# Minibinder variants against a TACK group metallopeptidase domain-containing protein

Target sequence: METLIMEESFIEKLERCNGYGEIFDLVKKAVKKALGLHRVGLLLYLENLPPHIGAYHQLGSNGIVLNKLLINLMNKSLISKTDFNSLIFSLLLHEYLHSLGFISEEEVRRLVYEISLKTFGEDHPAVKMALRPPALNLPAPLPRELLNHEIEIVRDFEKIEHPYIA

Starting binder: DPWLRKAQRDFQEYIDRFLAAADDLLRNGGDPEEARRMRSSAADFARLASGPHKYYWFPEPND

A model of the two together, with the target as the first chain:
């Protein structure tokens, strides 16, 4: 009889995630499993953007930017932790794929759906968000947050194994 | 790319709204520093809209 070590599923892992770095670790694992690809050296930033823009990545850069206004709206709208983590997973997966060299928006959206489906199964919120993000209560036509252009760096986005390894 | 065109339209909408709001504020005797911030925001979004960026966008490209 072989010894079976039970591993936590991606569904369980996503539910336990607290913060962007833990979710991003799962994104990287899902992409490595599905495509055999990975990279390191990415930084995460938060910036206030118009509400219908979830994130961006400048091709050739080391940065992913998430919409701070959108994240704050999600936190105020009483969505579940699962829905919030699923949205962040989907946004990070989308921009991570661009950072790996996938340029076509249509191709990246297809890959986000396919990888999410393989990772979580068809009934999971992350798969639904790969097709269509949840509706949000949009702010006033001219949110005052858009007057603040300060870019925030998210600490601990990519965890290191040991603080003393170069 | 219809996703990029939609993103550019949405950026342009906010650019136009901030510029109009700055003009209205000044015409009504409002704070010139607030108008300056509105114009600065419009300029920043114009730079983002013109760059070779990829944007994750809700929901359909044919909005």
């Amino acid at each position: 009889m072989e010894t079976l070590i039970m591993e936590e599923s991606f569904i369980e892992k996503l539910e336990r995630c607290n913060g962007y770095g833990e979710i991003f670790d799962l994104v990287k694992k899902a992409v490595k499993k599905a495509l055999g690809l990975h990279r390191v050296g990415l930084l995460l930033y938060l910036e206030n953007l118009p509400p219908h823009i979830g994130a961006y990545h400048q091709l050739g850069s080391n940065g992913i930017v998430l919409n701070k206004l959108l994240i704050n709206l999600m936190n105020k709208s009483l969505i579940s932790k699962t829905d919030f983590n699923s949205l962040i997973f989907s946004l990070l997966l989308h921009e991570y794929l661009h950072s790996l060299g996938f340029i076509s928006e249509e191709e990246v959206r297809r890959l986000v759906y396919e990888i999410s489906l393989k990772t979580f199964g068809e009934d999971h919120p992350a798969v639904k968000m790969a097709l269509r993000p949840p509706a949000l209560n949009l702010p006033a036509p001219l949110p005052r947050e858009l007057l603040n252009h300060e870019i925030e760096i998210v600490r601990d986005f990519e965890k290191i194994e040991h603080p003393y390894i170069a | 790319d219809p996703w990029l065109r939609k993103a550019q339209r949405d950026f342009q909408e906010y650019i136009d709204r901030f510029l109009a709001a700055a003009d209205d504020l000044l015409r009504n005797g409002g704070d010139p520093e607030e108008a300056r911030r509105m114009r600065s925001s419009a300029a920043d979004f114009a730079r983002l809209a013109s760059g070779p960026h990829k944007y994750y966008w809700f929901p359909e490209p044919n909005d």

Every structure and binding effect described here is predicted by computation, not measured.

## The helices and the edge of the strand

The first variant combines Trp3→Lys in the binder's first helix with Arg37→Tyr in its second. Trp3 rests against target Glu105 and Arg109, while Arg37 only grazes target Leu147. The variant ranks far lower than the start, which remains the running best. It cannot be placed reliably on the target, so contacts offer no explanation.

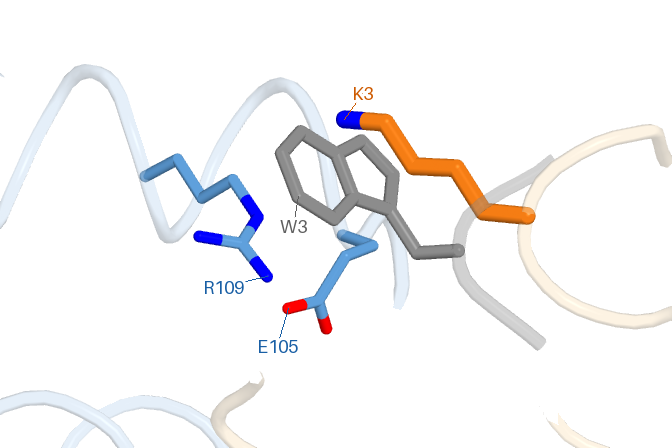
Trp3→Lys beside target Glu105 and Arg109, with the old side chain gray, the new one orange and target residues blue. Only one of the repeated predictions is pictured each time, with dashes for its possible hydrogen bonds; some don't hold up in repeat predictions, and the text doesn't count them.

Phe45→Glu and Tyr55→Met replace two binder rings, one in helix 2 against target Pro50 and Leu146, the other in the strand against target Ile53 and Tyr56. This pair also ranks far lower. No dependable complex emerges, though a charge facing a nonpolar patch is a plausible cost.

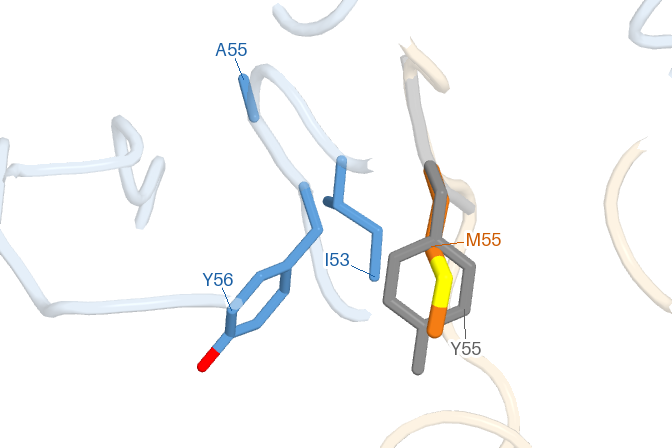
Tyr55→Met with target Ile53, Ala55 and Tyr56.

Asp44→Arg reverses the charge of a helix 2 residue that touches and hydrogen-bonds to target His149. The result ranks far higher and becomes the running best. Arg44 still lies against His149 and now forms a salt bridge with target Glu47, which probably favors a long, positive neighbor over another acid.

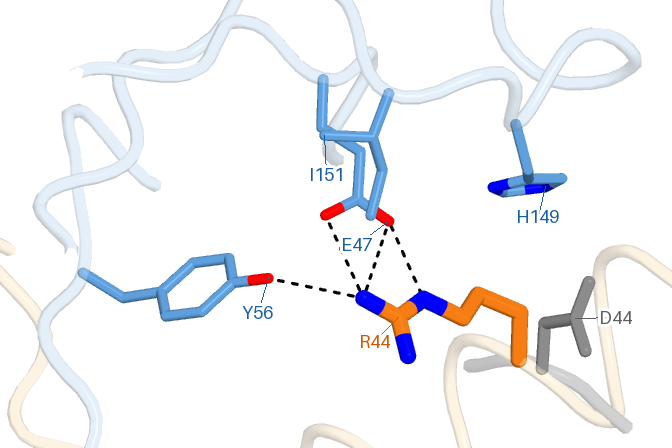
Asp44→Arg with target Glu47 and His149.

Phe11→Val, Tyr14→Val and His53→Leu come next. In helix 1, Phe11 covers target Pro50 and Ile53, and Tyr14 covers target Pro50, Pro51, Leu142 and Leu146; the strand's His53 meets target Tyr56 and Gln58. The variant ranks lower than the running best. Leu53 keeps the same partners, but Val11 loses Pro50, and Val14 trades Pro51 and Leu146 for target Leu138. The valines may be too small to span this nonpolar surface.

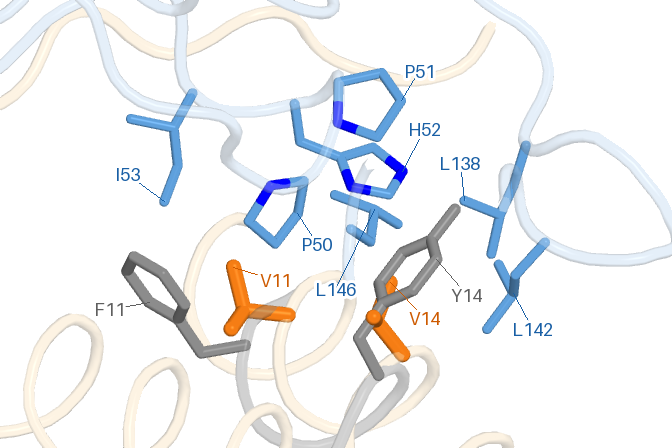
Tyr14→Val and Phe11→Val with target Pro50, Pro51, Ile53 and Leu146.

Lys54→His alters a strand residue that pairs with the backbone of target His57, touches target Leu59, His98 and Ile103, and hydrogen-bonds to the Ile103 backbone. The rank is about the same, and the running best keeps lysine. His54 lies against target Ile53 and Tyr56 instead, while binder His53 takes over the His57 pairing and Leu59 contact, a rearrangement that may offset the losses.

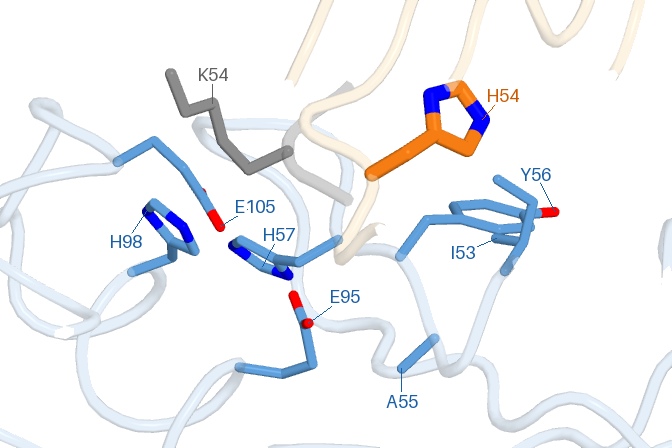
Lys54→His with target Ile53, Tyr56, His57 and His98.

Arg44→Glu changes the binder's partner for target Glu47 and His149, and Tyr55→Ala removes the ring lying on target Ile53 and Tyr56. Together they rank lower. Glu44 still touches His149 but puts a negative charge near Glu47, and Ala55 contacts target His98 instead. Both repulsion and lost packing could contribute.

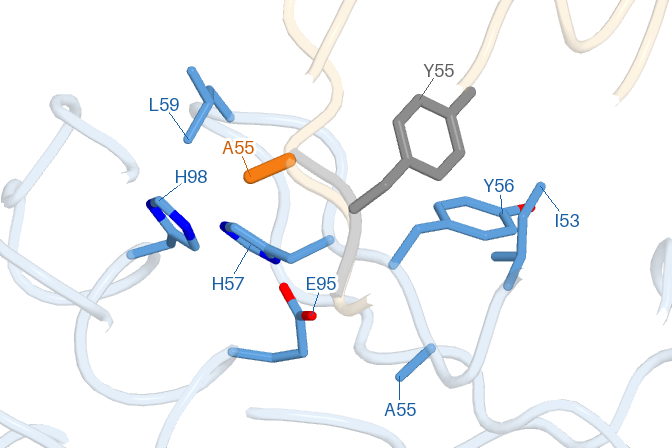
Tyr55→Ala with target Ile53, Tyr56 and His98.

The next variant carries Trp3→Thr, Tyr55→Phe and Trp57→Val. Trp3 contacts target Glu105 and Arg109, and Tyr55 contacts target Ile53 and Tyr56. The strand's Trp57 rests on target His52 and Ile53, with a backbone hydrogen bond to Arg109. This variant ranks higher, and all three mutations carry forward. Thr3 retains Glu105, Phe55 keeps both partners, and Val57 makes only glancing contact, while binder Phe58 gains target Leu87 and Leu136. Less bulk at 57 may let the adjoining loop settle, but no mutation can be credited alone.

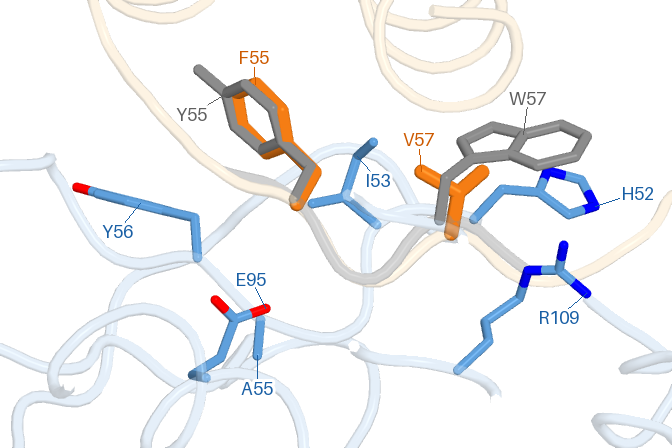
Tyr55→Phe and Trp57→Val with target His52, Ile53, Tyr56 and Arg109.

## The target's Pro50 patch and His94 pocket

Lys6→Gly changes a helix 1 residue that brushes target His52, and Phe45→Val shortens the side chain on target Pro50 and Leu146. The pair ranks far lower than the running best. Gly6 has no lasting contact, Val45 reaches only Pro50, and binder Phe11 and Tyr14 lose some packing. A gap in this aromatic cluster is a likely cause, though glycine may also destabilize the helix.

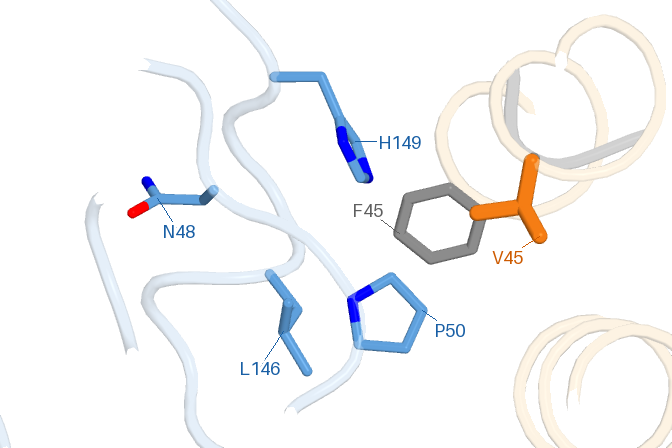
Phe45→Val with target Pro50 and Leu146.

Binder Tyr56 sits against target Leu91 and His94 and makes backbone hydrogen bonds with target Gly54, Ala55 and Glu95. Tyr56→Phe leaves the rank essentially unchanged, so tyrosine stays. Phe56 preserves these contacts and adds target Pro133, suggesting that the hydroxyl contributes little.

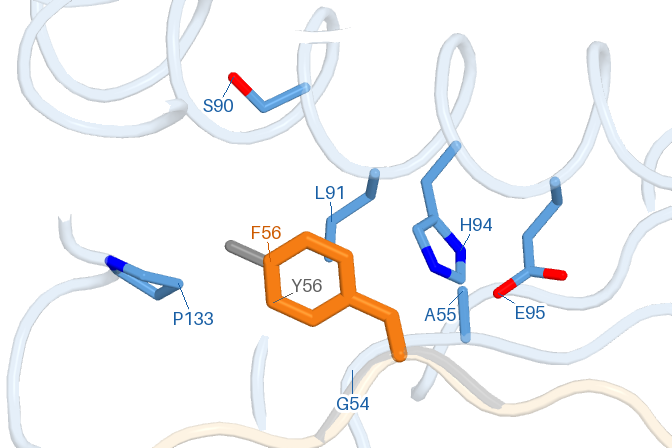
Tyr56→Phe with target Leu91, His94 and Pro133.

Lys54→Pro, Tyr56→Val and Glu60→Asp are combined. Lys54 engages target His57, Leu59, His98 and Ile103, binder Tyr56 lies on target Leu91 and His94, and the loop's Glu60 touches target His52. The combination ranks far lower. Val56 still meets Leu91 and His94, and Asp60 keeps His52, but Pro54 retains only His98. Proline has no backbone NH to donate, which may explain the lost His57 pairing; removing the ring at 56 probably adds to the cost.

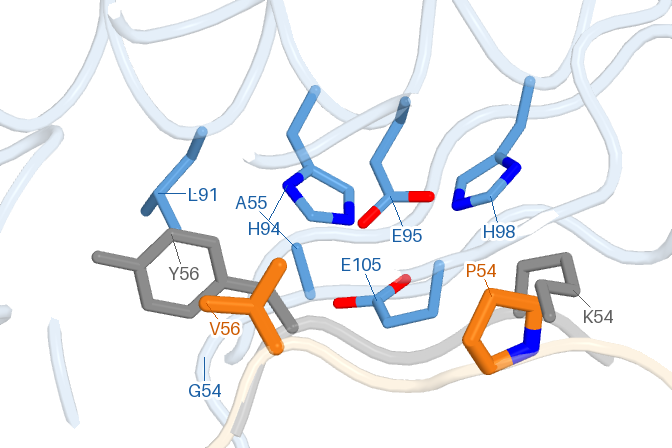
Tyr56→Val and Lys54→Pro with target Leu91, His94 and His98.

Tyr14→Ile replaces the ring over target Pro50, Pro51, Leu142 and Leu146. With it, Pro52→Trp changes a loop residue that touches target Gln58 and pairs with the backbone of target Leu59. The variant ranks far lower. Ile14 gives up Pro51 and Leu146 for target Leu138, as valine did, while Trp52 keeps the pairing and leans on Leu59. Branched side chains may cover this surface poorly at 14, although the loop mutation could also be responsible.

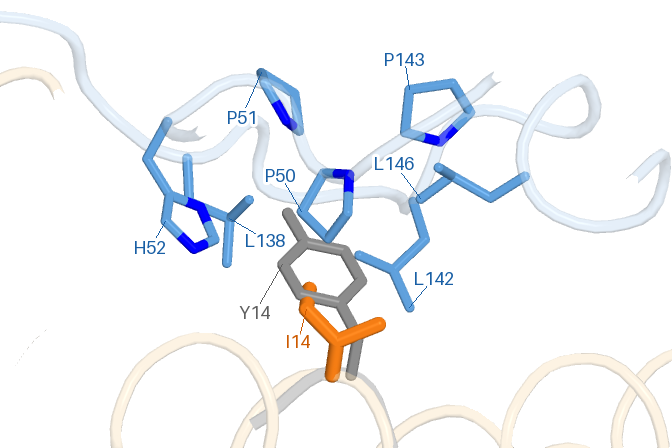
Tyr14→Ile with target Pro50, Pro51, Leu138 and Leu146.

Leu48→Val trims a helix 2 contact with target Tyr56, and Lys54→Thr shortens the residue beside target His57, Leu59, His98 and Ile103. A far lower rank follows. Val48 keeps its partner, and Thr54 loses Ile103 but adds hydrogen bonds to target Glu95 and the His57 backbone. These local contacts do little to explain the drop. Farther away, binder Tyr14 leaves target Pro51, Leu142 and Leu146, hinting that the helices shift.

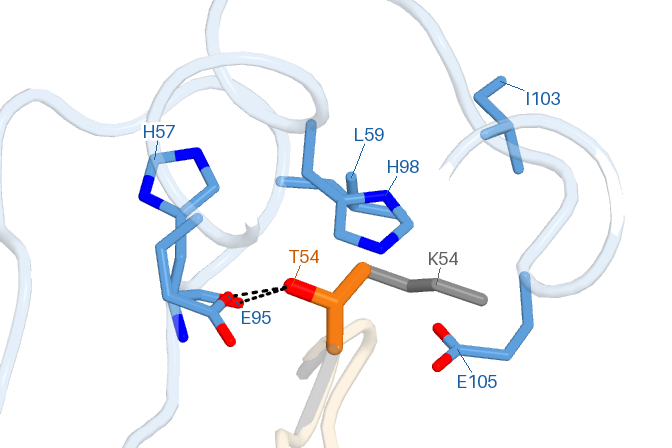
Lys54→Thr with target His57, Glu95, His98 and Ile103.

Tyr56→Ser puts a small polar group in place of the binder ring against target Leu91 and His94. It ranks lower. Ser56 keeps the backbone hydrogen bonds and touches target Ala55 and His94, but both it and binder Phe58 lose Leu91. Backbone pairing apparently cannot make up for an underfilled pocket.

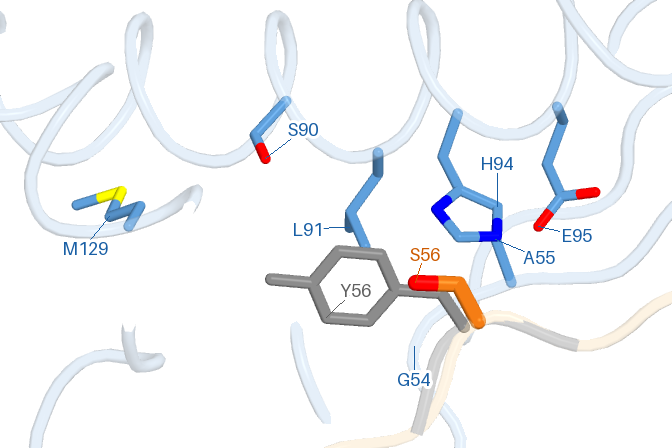
Tyr56→Ser with target Ala55, Leu91 and His94.

Tyr56→Ile offers the same target pair, Leu91 and His94, a branched nonpolar side chain. This too ranks lower than the running best. Ile56 touches both, along with target Ala55 and Glu95, and keeps the strand pairing, though its backbone bond to Glu95 disappears. Since phenylalanine is tolerated, the pocket seems to prefer a flat ring.

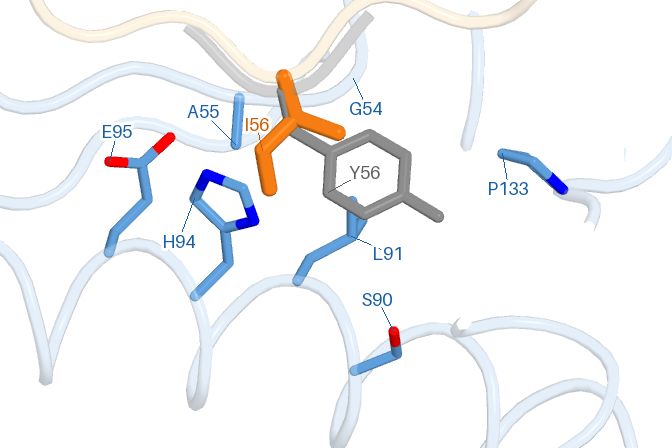
Tyr56→Ile with target Leu91, His94 and Glu95.

## Around target His52 and His149

Arg37→Leu, Phe45→Met and Pro61→Tyr span helix 2 and the binder's tail. Arg37 skims target Leu147 and His149, Phe45 presses on target Pro50 and Leu146, and Pro61 lightly meets target His52, Ala135 and Leu136. The set ranks far lower. Leu37 now rests on His149 and Tyr61 on target His52 and Pro133, while Met45 keeps Pro50 but exchanges Leu146 for target Asn48 and Leu49. Losing the ring at 45 may outweigh the added contacts.

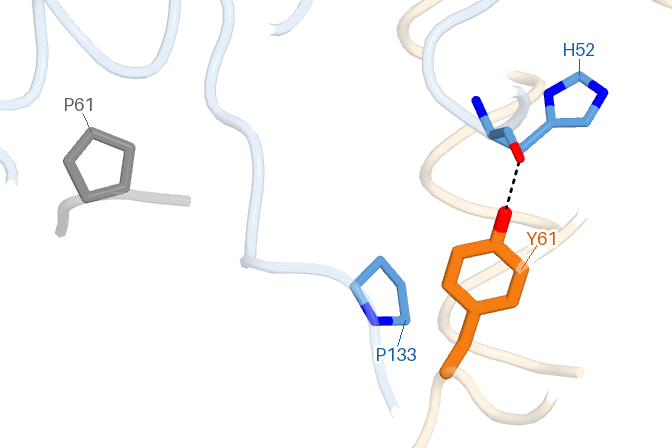
Pro61→Tyr with target His52 and Pro133, the old binder overlaid on the new pose.

Asp10→Val and Glu13→Arg replace two acids in helix 1. Asp10 hardly reaches target His52 and Ile53, and Glu13 has no consistent partner. The variant ranks higher and becomes the running best. Val10 nestles against target Pro50, His52 and Ile53, and binder Arg17 regains a hydrogen bond to the backbone of target Pro141. Extra nonpolar packing is a plausible reason, although Arg13, which also lacks a steady partner, could help through charge or helix stability.

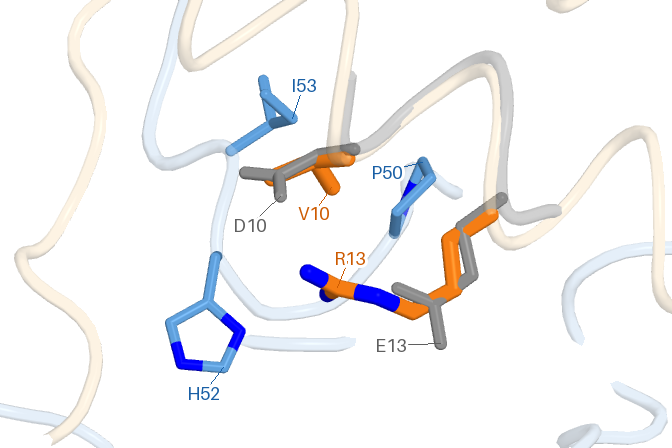
Asp10→Val and Glu13→Arg with target Pro50, His52 and Ile53.

## The whole interface

The best design overall carries Trp3→Thr, Asp10→Val, Glu13→Arg, Asp44→Arg, Tyr55→Phe and Trp57→Val. It ranks far higher than the start, and its interface is predicted with confidence.

Final binder: DPTLRKAQRVFQRYIDRFLAAADDLLRNGGDPEEARRMRSSAARFARLASGPHKFYVFPEPND

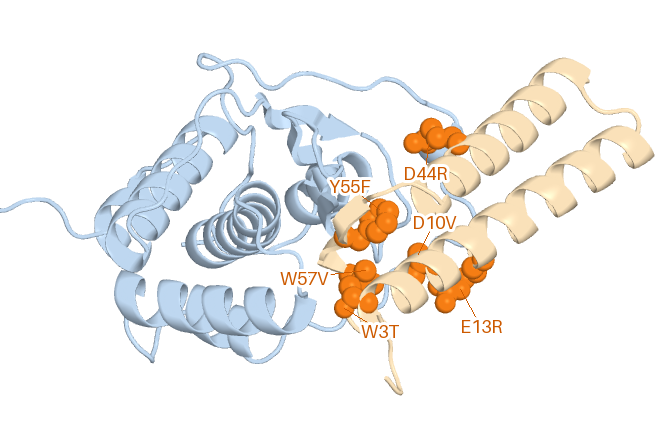
The final complex, with the target pale blue, the binder pale orange and side chains that differ from the start as orange spheres.

On the binder's helices, the predictions favor rings at 11, 14, 18 and 45 over the target's Pro50 and Leu146 surface, with a small nonpolar residue at 10 beside them. They also favor arginine at 44 opposite target Glu47, the one improvement traced to a single mutation.

Along the strand, they favor backbone pairing with target Gly54, Ala55 and His57, a ring at 55, and tyrosine or phenylalanine at 56 against target Leu91 and His94. Lysine and histidine both serve at 54. Binder Phe58 extends the packing to target Leu87 and Leu136, and neither 3 nor 57 needs tryptophan.

The predictions argue against an acid at binder position 44 and against serine or isoleucine at 56. Replacing the rings at 11, 14, 45 or 55 with nonaromatic residues, shortening Leu48, or putting proline or threonine at 54 also looks unfavorable, though that evidence comes only from variants with several mutations.